Target: hexapeptide transferase from Pseudomonadota MPVLHGDEHIRRLREEENYQDAFVAIGSNRLREKLAGKAVSQGYRLVNAISPLAVISPSVRLGGGIAIMAGATINADSAIGDLAIINTGATVDHDCRIGRAVHIAPQCGLAGNVTVGDGSMLGIGCKVIPEQSIGNNVVLGAGSVVIASIPDGVTAVGVPARIIRQ
Starting binder, a nanobody and the first parent sequence, numbered like the target by position along the chain shown: EVQLLESGGGLVQPGGSLRLSCAASGRSISFYNMAWFRQAPGKERELVSEILLAGLKLYADSVKGRFTISRDNSKNTLYLQMNSLKPEDTAVYYCNALLLRASGDDDYWGQGTLVTVSS

The predicted pose of the binder on its target:
């Protein structure tokens, strides 16, 4: 995963928004959270970047500073934490809880009542069956299929997903 | 649609404390990123602190460690606890509510409350 540096990821929206707004567009979850703090310390207000081609149920609770890309679908009563990314074509079904600074990569599919802990990264195309909990700071490899809950701080891959690093 | 009314400003000596309140009506603050701004005489309005919808609290460097933002959704009220106040904190403090959209057209401001820090 590339790590992008410095203020180039702080987008200024002043002319469009009547004051200094910023969106932090970086894939690294830890760096994104640090840059959000830096943007506010420099006087920028954090905003969302939500595609008009995303489908979001009216009952969804959205955090601040989030990105929701084209084709993403978020169903009823789910909650999306601050600084989360719900990437292209990902689906988050009903009653999910997505933590702070989580990245749900393109084409992921989360079934109902899934919890994803803060800072976790779900690689492209991951699938999670209902009612599973993915802990904080978890990395799921691309295409992984989660059929049991995953503890904090691990890397898991495969079908079914298995822990490969603790 | 949301109306914001700040209170709690006043005259205080350096090193003192004040708690600002922003009472909201018309709509729940649970729908907004809430923030405090301030404007000192002769200066541009600046962001002091914001609390994001899911609870992340962020601060300008000049107030970090001294100010604490919080909200109570059941009382529909935003707070700013200001400790260790300095003369440079003298300003009119404004409450701001931003409804999160792809474009930020729906923000709302209170009328402000004056904080004066002087001997």
């Amino acid at each position: 995963m590339p790590v992008l540096h410095g203020d180039e990821h702080i987008r200024r929206l002043r002319e469009e928004e009547n004051y200094q707004d910023a969106f932090v567009a970086i894939g690294s979850n830890r760096l994104r959270e640090k840059l959000a703090g830096k943007a506010v310390s420099q006087g920028y207000r954090l905003v969302n970047a939500i595609s008009p081609l995303a489908v979001i149920s009216p009952s969804v609770r959205l955090g601040g500073g989030i990105a929701i890309m084209a084709g993403a679908t978020i169903n009823a009563d789910s909650a999306i934490g601050d600084l989360a990314i719900i990437n292209t074509g990902a689906t988050v079904d009903h009653d999910c809880r997505i933590g702070r600074a989580v990245h749900i990569a393109p084409q992921c599919g989360l079934a109902g009542n899934v919890t994803v802990g803060d800072g976790s990264m779900l690689g492209i195309g991951c699938k999670v069956i209902p009612e599973q909990s993915i802990g904080n700071n978890v990395v799921l490899g691309a295409g992984s299929v989660v059929i049991a809950s995953i503890p904090d701080g691990v890397t898991a891959v495969g079908v079914p997903a298995r822990i490969i690093r603790q | 649609e949301v109306q914001l009314l700040e209170s709690g400003g006043g005259l205080v000596q350096p090193g003192g404390s004040l708690r600002l309140s922003c009472a909201a009506s018309g709509r729940s603050i649970s729908f907004y990123n809430m923030a405090w701004f301030r404007q000192a005489p002769g200066k541009e309005r600046e962001l002091v602190s914001e609390i994001l919808l899911a609870g992340l609290k962020l601060y300008a460097d000049s107030v970090k460690g001294r100010f604490t933002i919080s909200r109570d959704n059941s009382k529909n009220t935003l707070y700013l606890q200001m400790n260790s106040l300095k003369p440079e904190d003298t300003a009119v403090y404004y409450c701001n509510a931003l409804l999160l959209r792809a474009s930020g057209d729906d923000d709302y401001w209170g009328q402000g409350t004056l904080v004066t820090v002087s001997s």

Every statement about binding here comes from computed structure models, not from laboratory measurement.

## Round 1: N33Y

Problem: N33 sits in CDR1 of the binder. The substitution N33Y replaces a small polar side chain with a large aromatic one that still carries a hydroxyl. Does the target accept the extra size?

Solution: N33Y is predicted to weaken binding by a large margin, so the parent sequence stays as it is. There, the backbone of binder N33 hydrogen-bonds to target R45. With Y33 the model finds no placement it can trust, so no new contact can be read. A likely reason is size: the ring may be too big for the space N33 occupies.

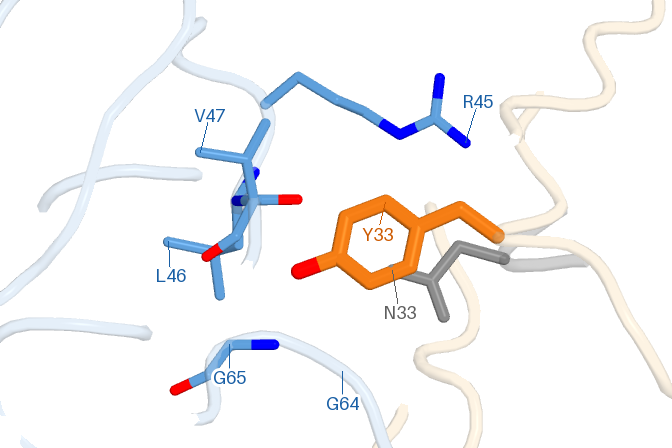
Close-up of N33Y, with the old binder side chain in gray, the new one in orange and target residues R45, L46, V47, G64 and G65 in blue. Each close-up shows one of several predicted models, with close polar atoms joined by dashes; the text counts only contacts that most of the models share.

## Round 2: G55Y

Problem: G55 lies in CDR2 and has no side chain. G55Y introduces a bulky aromatic ring. Is this an empty spot waiting to be filled, or one that needs to stay small?

Solution: Binding is predicted to weaken greatly, and G55 is kept. In the parent sequence, the backbone of G55 hydrogen-bonds to target D82. The Y55 variant gives no reliable pose, so the fate of that bond is unknown. The ring probably brings more bulk than this part of the loop can hold.

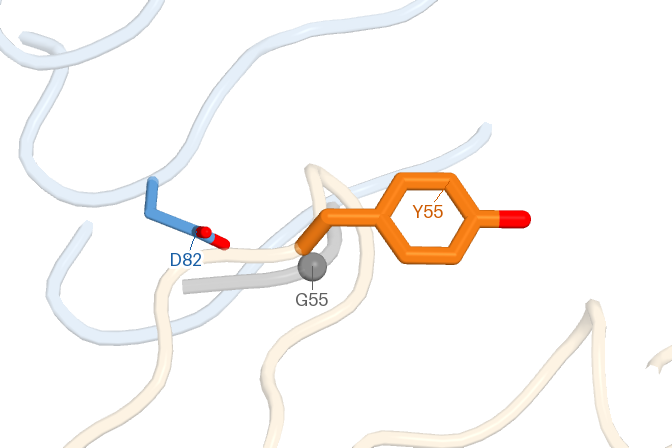
Close-up of G55Y beside target residue D82.

## Round 3: N96D

Problem: N96 is in CDR3. N96D barely alters the size of the side chain but gives it a negative charge. What does the charge do here?

Solution: The substitution is predicted to weaken binding, and the parent sequence is unchanged. N96 hydrogen-bonds to target R45, which is positively charged, so an acid might have been expected to suit it. Yet the model does not place the D96 variant with confidence. The contacts do not explain this result; opposite charges alone are evidently not enough to predict it.

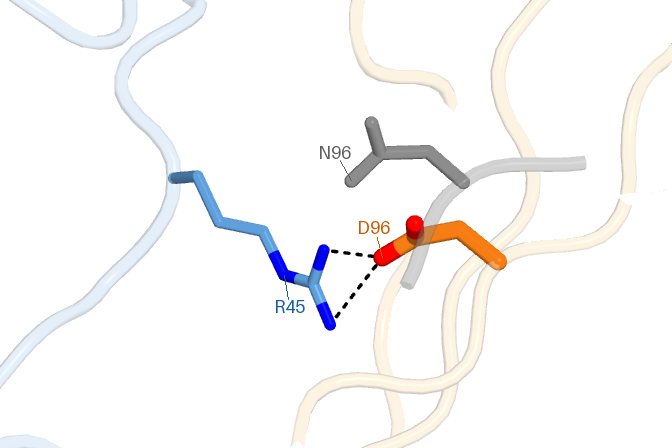
Close-up of N96D beside target residue R45.

## Round 4: L52S

Problem: L52 belongs to CDR2. L52S swaps a greasy side chain for a small polar one. How much depends on the leucine?

Solution: A large loss is predicted, so L52 remains. In the parent sequence it packs against target G64 and D82. S52 leaves the model without a dependable pose, and its own contacts cannot be described. Serine offers less nonpolar surface, but whether that is the cause cannot be told from this variant alone.

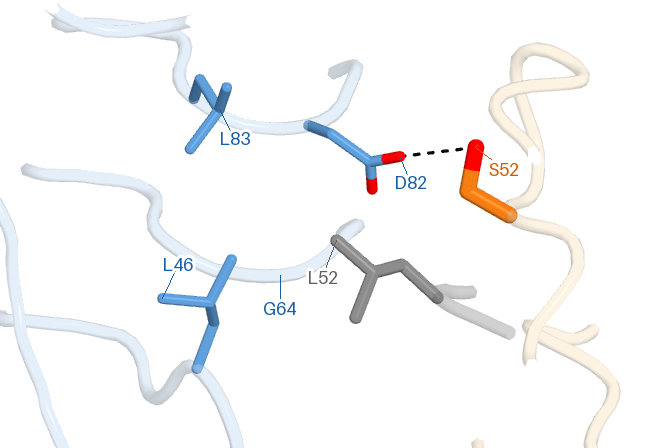
Close-up of L52S with target residues L46, G64, D82 and L83.

## Round 5: Y59H

Problem: Y59 sits toward the end of CDR2. Y59H keeps an aromatic ring but makes it smaller and more polar. Is that a fair exchange?

Solution: Y59H is predicted to weaken binding, and the substitution is not carried forward. Tyrosine has only a marginal contact with target V40 and S41, and the H59 variant yields no trustworthy pose. So slight a contact does not account for the loss.

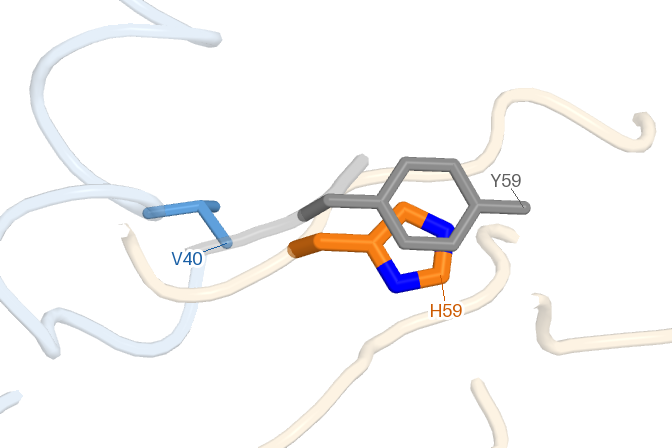
Close-up of Y59H beside target residue V40.

## Round 6: A54H

Problem: A54 is in the middle of CDR2, and its side chain is a single methyl group. A54H puts a polar ring in its place. Can the loop still sit against the target?

Solution: Apparently not: binding is predicted to weaken by a large margin, and A54 stays. The alanine packs on target G81, while its backbone hydrogen-bonds to target D82. With H54 the model no longer commits to a pose. The larger side chain is likely hard to fit where a methyl group was in close contact.

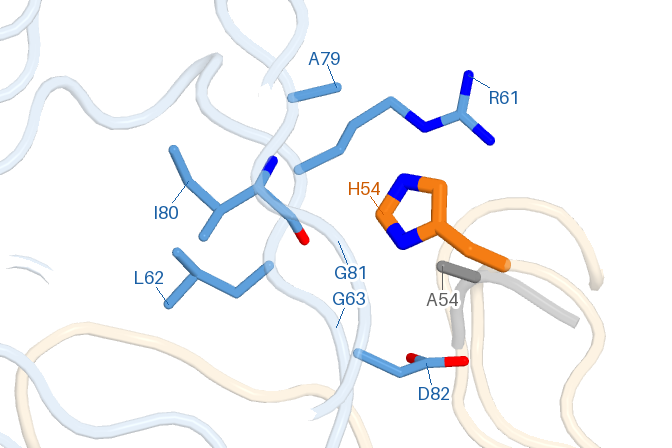
Close-up of A54H with target residues R61, L62, G63, A79, I80, G81 and D82.

## Round 7: S103K

Problem: S103 is in CDR3. S103K replaces a short, neutral side chain with a long, positively charged one. Does the added reach find anything?

Solution: Predicted binding is essentially unchanged, and the parent sequence keeps its serine. Neither S103 nor K103 holds a lasting contact with the target, which fits the flat result: the position seems to lie outside the working interface.

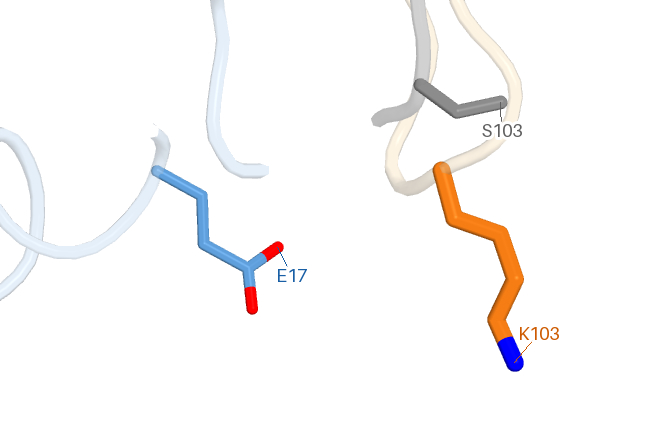
Close-up of S103K with target residue E17.

## Round 8: L52V

Problem: Back to L52 in CDR2. L52V stays nonpolar and trims the side chain only a little. Is keeping the greasy character enough?

Solution: It is not; L52V is predicted to weaken binding greatly, and leucine is retained. The parent's packing on target G64 and D82 has no readable counterpart, since the V52 variant lacks a confident placement. Polarity cannot be the whole story at this position, because valine is nonpolar too.

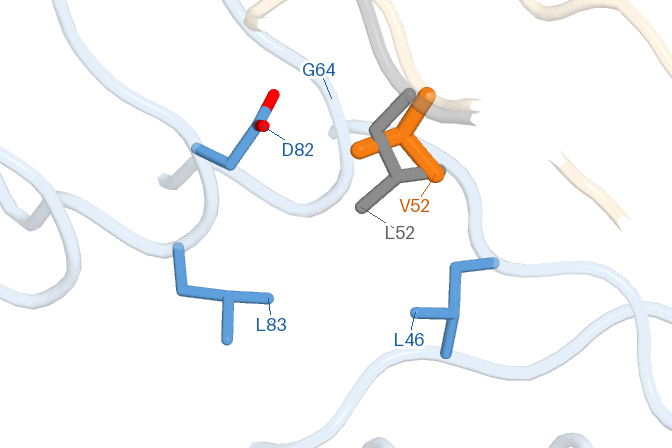
Close-up of L52V with target residues L46, G64, D82 and L83.

## Round 9: Y59G

Problem: Y59G takes the whole side chain away from this CDR2 position. Does the binder miss it?

Solution: Binding is predicted to weaken, so Y59 stays in the parent sequence. The lost side chain only grazes target V40 and S41, and the G59 variant has no reliable pose. Both replacements tried here lose, yet the direct contacts are too thin to say why.

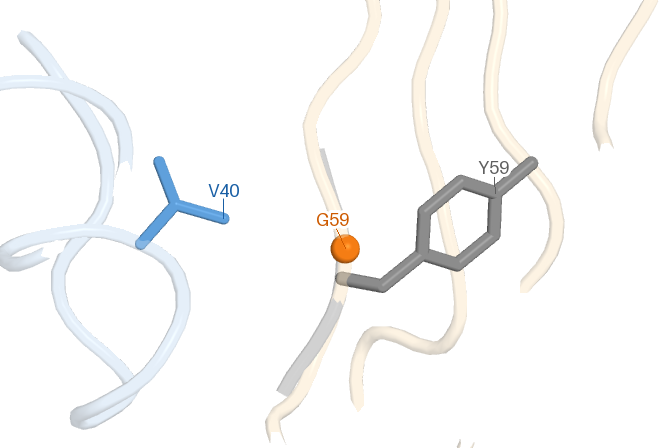
Close-up of Y59G beside target residue V40.

## Round 10: L52I

Problem: L52I keeps the same atoms in the side chain and changes only where it branches. Could so mild a substitution matter?

Solution: It matters a great deal in the model: binding is predicted to weaken by a large margin, and L52 stays. Its packing on target G64 and D82 cannot be compared with that of I52, which has no dependable pose. Size and polarity are nearly the same, so they do not explain the drop. Shape may.

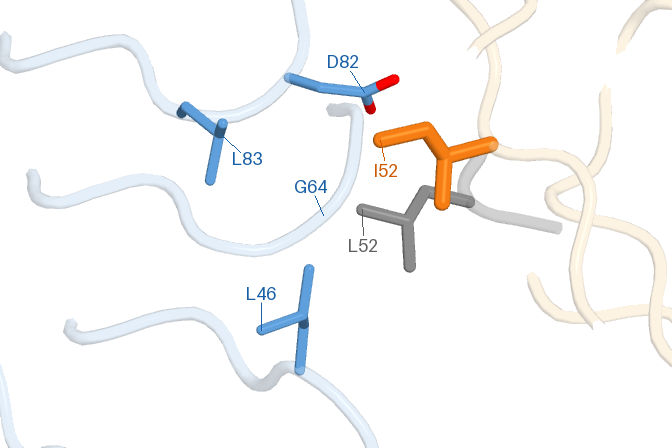
Close-up of L52I with target residues L46, G64, D82 and L83.

## Round 11: L98I

Problem: L98 is in CDR3, and L98I is again a swap between two nonpolar side chains of equal size. What follows from it here?

Solution: L98I is predicted to strengthen binding and joins the parent sequence. Its own contact does not grow: L98 packs on target R45, whereas I98 only brushes it. Instead the whole pose shifts. Binder F31 and L53 now pack on target R61, and the N33 side chain hydrogen-bonds to the backbone of target L62. In exchange, the N33 backbone bond to R45, the E50 bond to the backbone of L46 and the packing of L100 on N48 disappear. The gain probably comes from the new pose rather than from I98 itself.

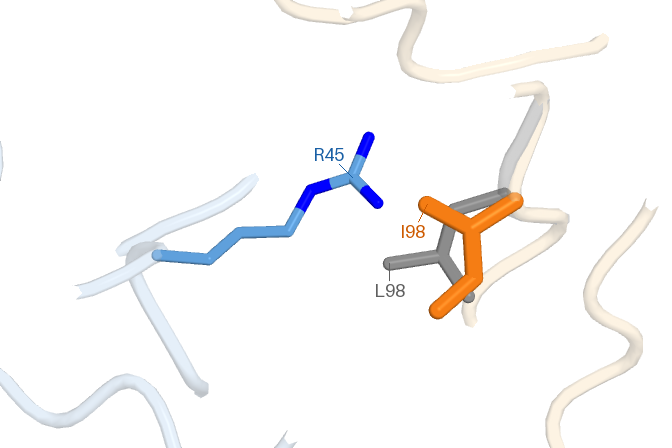
Close-up of L98I beside target residue R45, with the old binder laid onto the new pose.

## Round 12: F31D/L100R

Problem: Two substitutions arrive together. F31D, in CDR1, trades an aromatic ring for a negative charge; L100R, in CDR3, trades a nonpolar side chain for a long positive one. What does the pair do?

Solution: Together they are predicted to strengthen binding, and both are carried forward. F31 packs on target R61; D31 still does and adds a salt bridge, as opposite charges allow. R100 keeps the packing and the backbone-to-backbone hydrogen bond that L100 has with target L62, and its side chain gains a bond to the backbone of target L46. It also lies near target R45, a like charge that should count against it. The two were not tested apart, so neither can claim the gain.

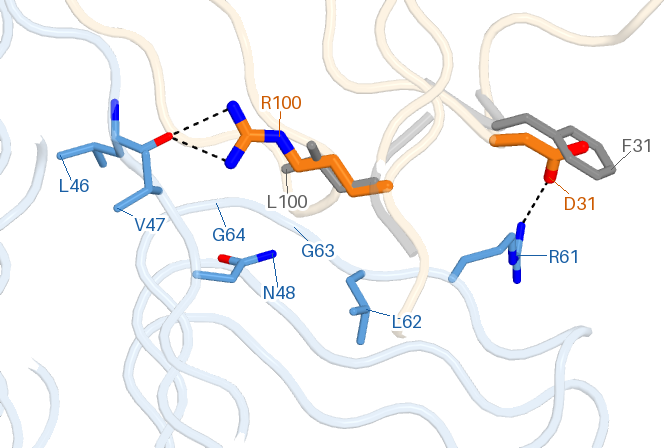
Close-up of F31D/L100R with target residues L46, V47, N48, R61, L62, G63 and G64.

## Round 13: N33H

Problem: N33 in CDR1 comes up again, now in the shifted pose. N33H offers another polar side chain, but a larger one with a ring. Will it stand in for asparagine?

Solution: N33H is predicted to weaken binding greatly, and the parent sequence keeps N33. That side chain hydrogen-bonds to the backbone of target L62 and packs on target G63. The H33 variant has no trustworthy pose. As with tyrosine, the added size is a plausible cause.

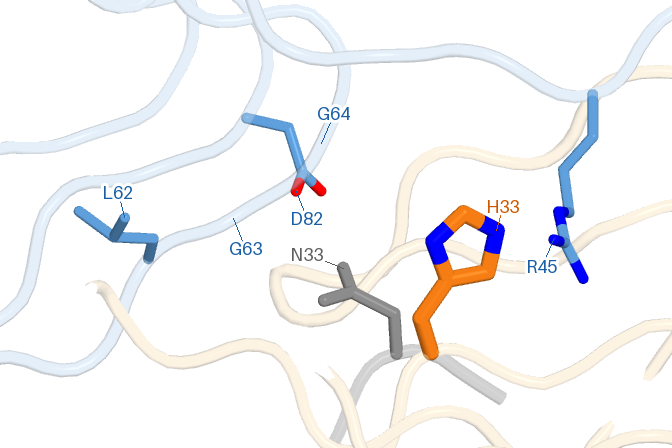
Close-up of N33H with target residues R45, L62, G63, G64 and D82.

## Round 14: L52G

Problem: L52G removes the CDR2 side chain altogether, in a parent sequence that now carries D31, I98 and R100. Does position 52 behave as before?

Solution: This time binding is predicted to strengthen, and G52 enters the parent sequence. L52 packs on target G64 and D82; G52 hardly meets D82. Elsewhere, the N33 side chain gains a hydrogen bond to the backbone of target G64, and R100 packs on G64. The backbone bonds of G55 and L56 to D82 are lost. Removing the leucine may make room for N33 and R100 at G64. Serine, valine and isoleucine were tried in an earlier parent, so the comparison is not a clean one.

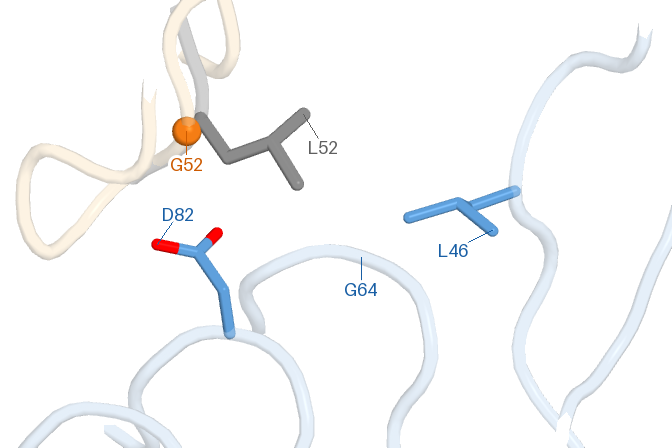
Close-up of L52G with target residues L46, G64 and D82.

## Round 15: E50P

Problem: E50 opens the CDR2 stretch that faces the target. E50P exchanges a charged, flexible side chain for a compact nonpolar one. Is the charge worth keeping?

Solution: The model favors proline: E50P is predicted to strengthen binding, and it is carried forward. E50 makes only faint contact with target V40 and L46, while P50 packs on V40, a nonpolar partner that likely suits it better. L56 regains its backbone bond to target D82, and L58 packs on target G37. On the other side, N33 loses its bond to G64, and N96 and I98 lose their contacts with R45.

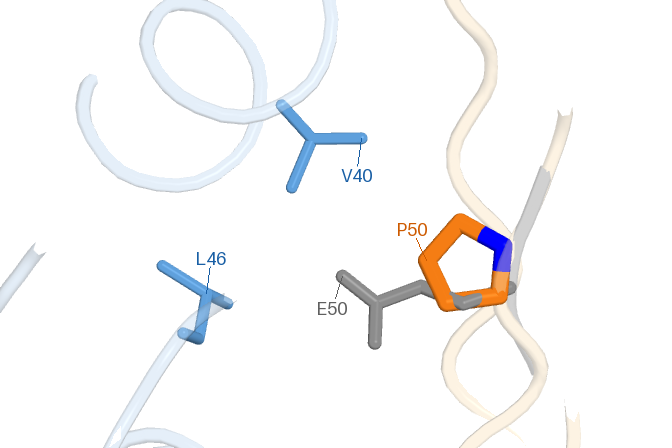
Close-up of E50P with target residues V40 and L46.

## The resulting design

The last parent sequence is the best overall, with predicted binding far stronger than at the start. It carries F31D, E50P, L52G, L98I and L100R: EVQLLESGGGLVQPGGSLRLSCAASGRSISDYNMAWFRQAPGKERELVSPIGLAGLKLYADSVKGRFTISRDNSKNTLYLQMNSLKPEDTAVYYCNAILRRASGDDDYWGQGTLVTVSS

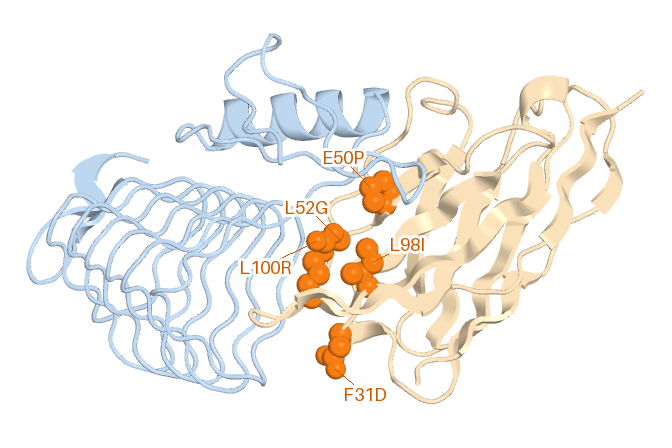
The whole final complex, with the target in pale blue, the binder in pale orange and the side chains that differ from the start as orange spheres.

## What this target wants from a binder

The predictions favor a binder whose CDR2 lies close to the target, with small or nonpolar residues. A54 and L56 reach D82 through their backbones, L53 packs around R61 to G63, and P50 and L58 cover V40. Bulk at 54 or 55 is best avoided. At 52, glycine is favored in the later parent; serine, valine and isoleucine all fail in the earlier one.

In CDR1, position 33 favors the compact, polar asparagine over tyrosine or histidine, and an acid at 31 can pair with target R61. In CDR3, arginine at 100 reaches the backbone of L46 despite the nearby R45, though its share of the gain is not separated from that of D31. D107 forms a salt bridge with R45, but N96D shows that an acid near this arginine is not always favored. Y59 is worth keeping, for reasons the contacts leave open, while position 103 appears free to vary.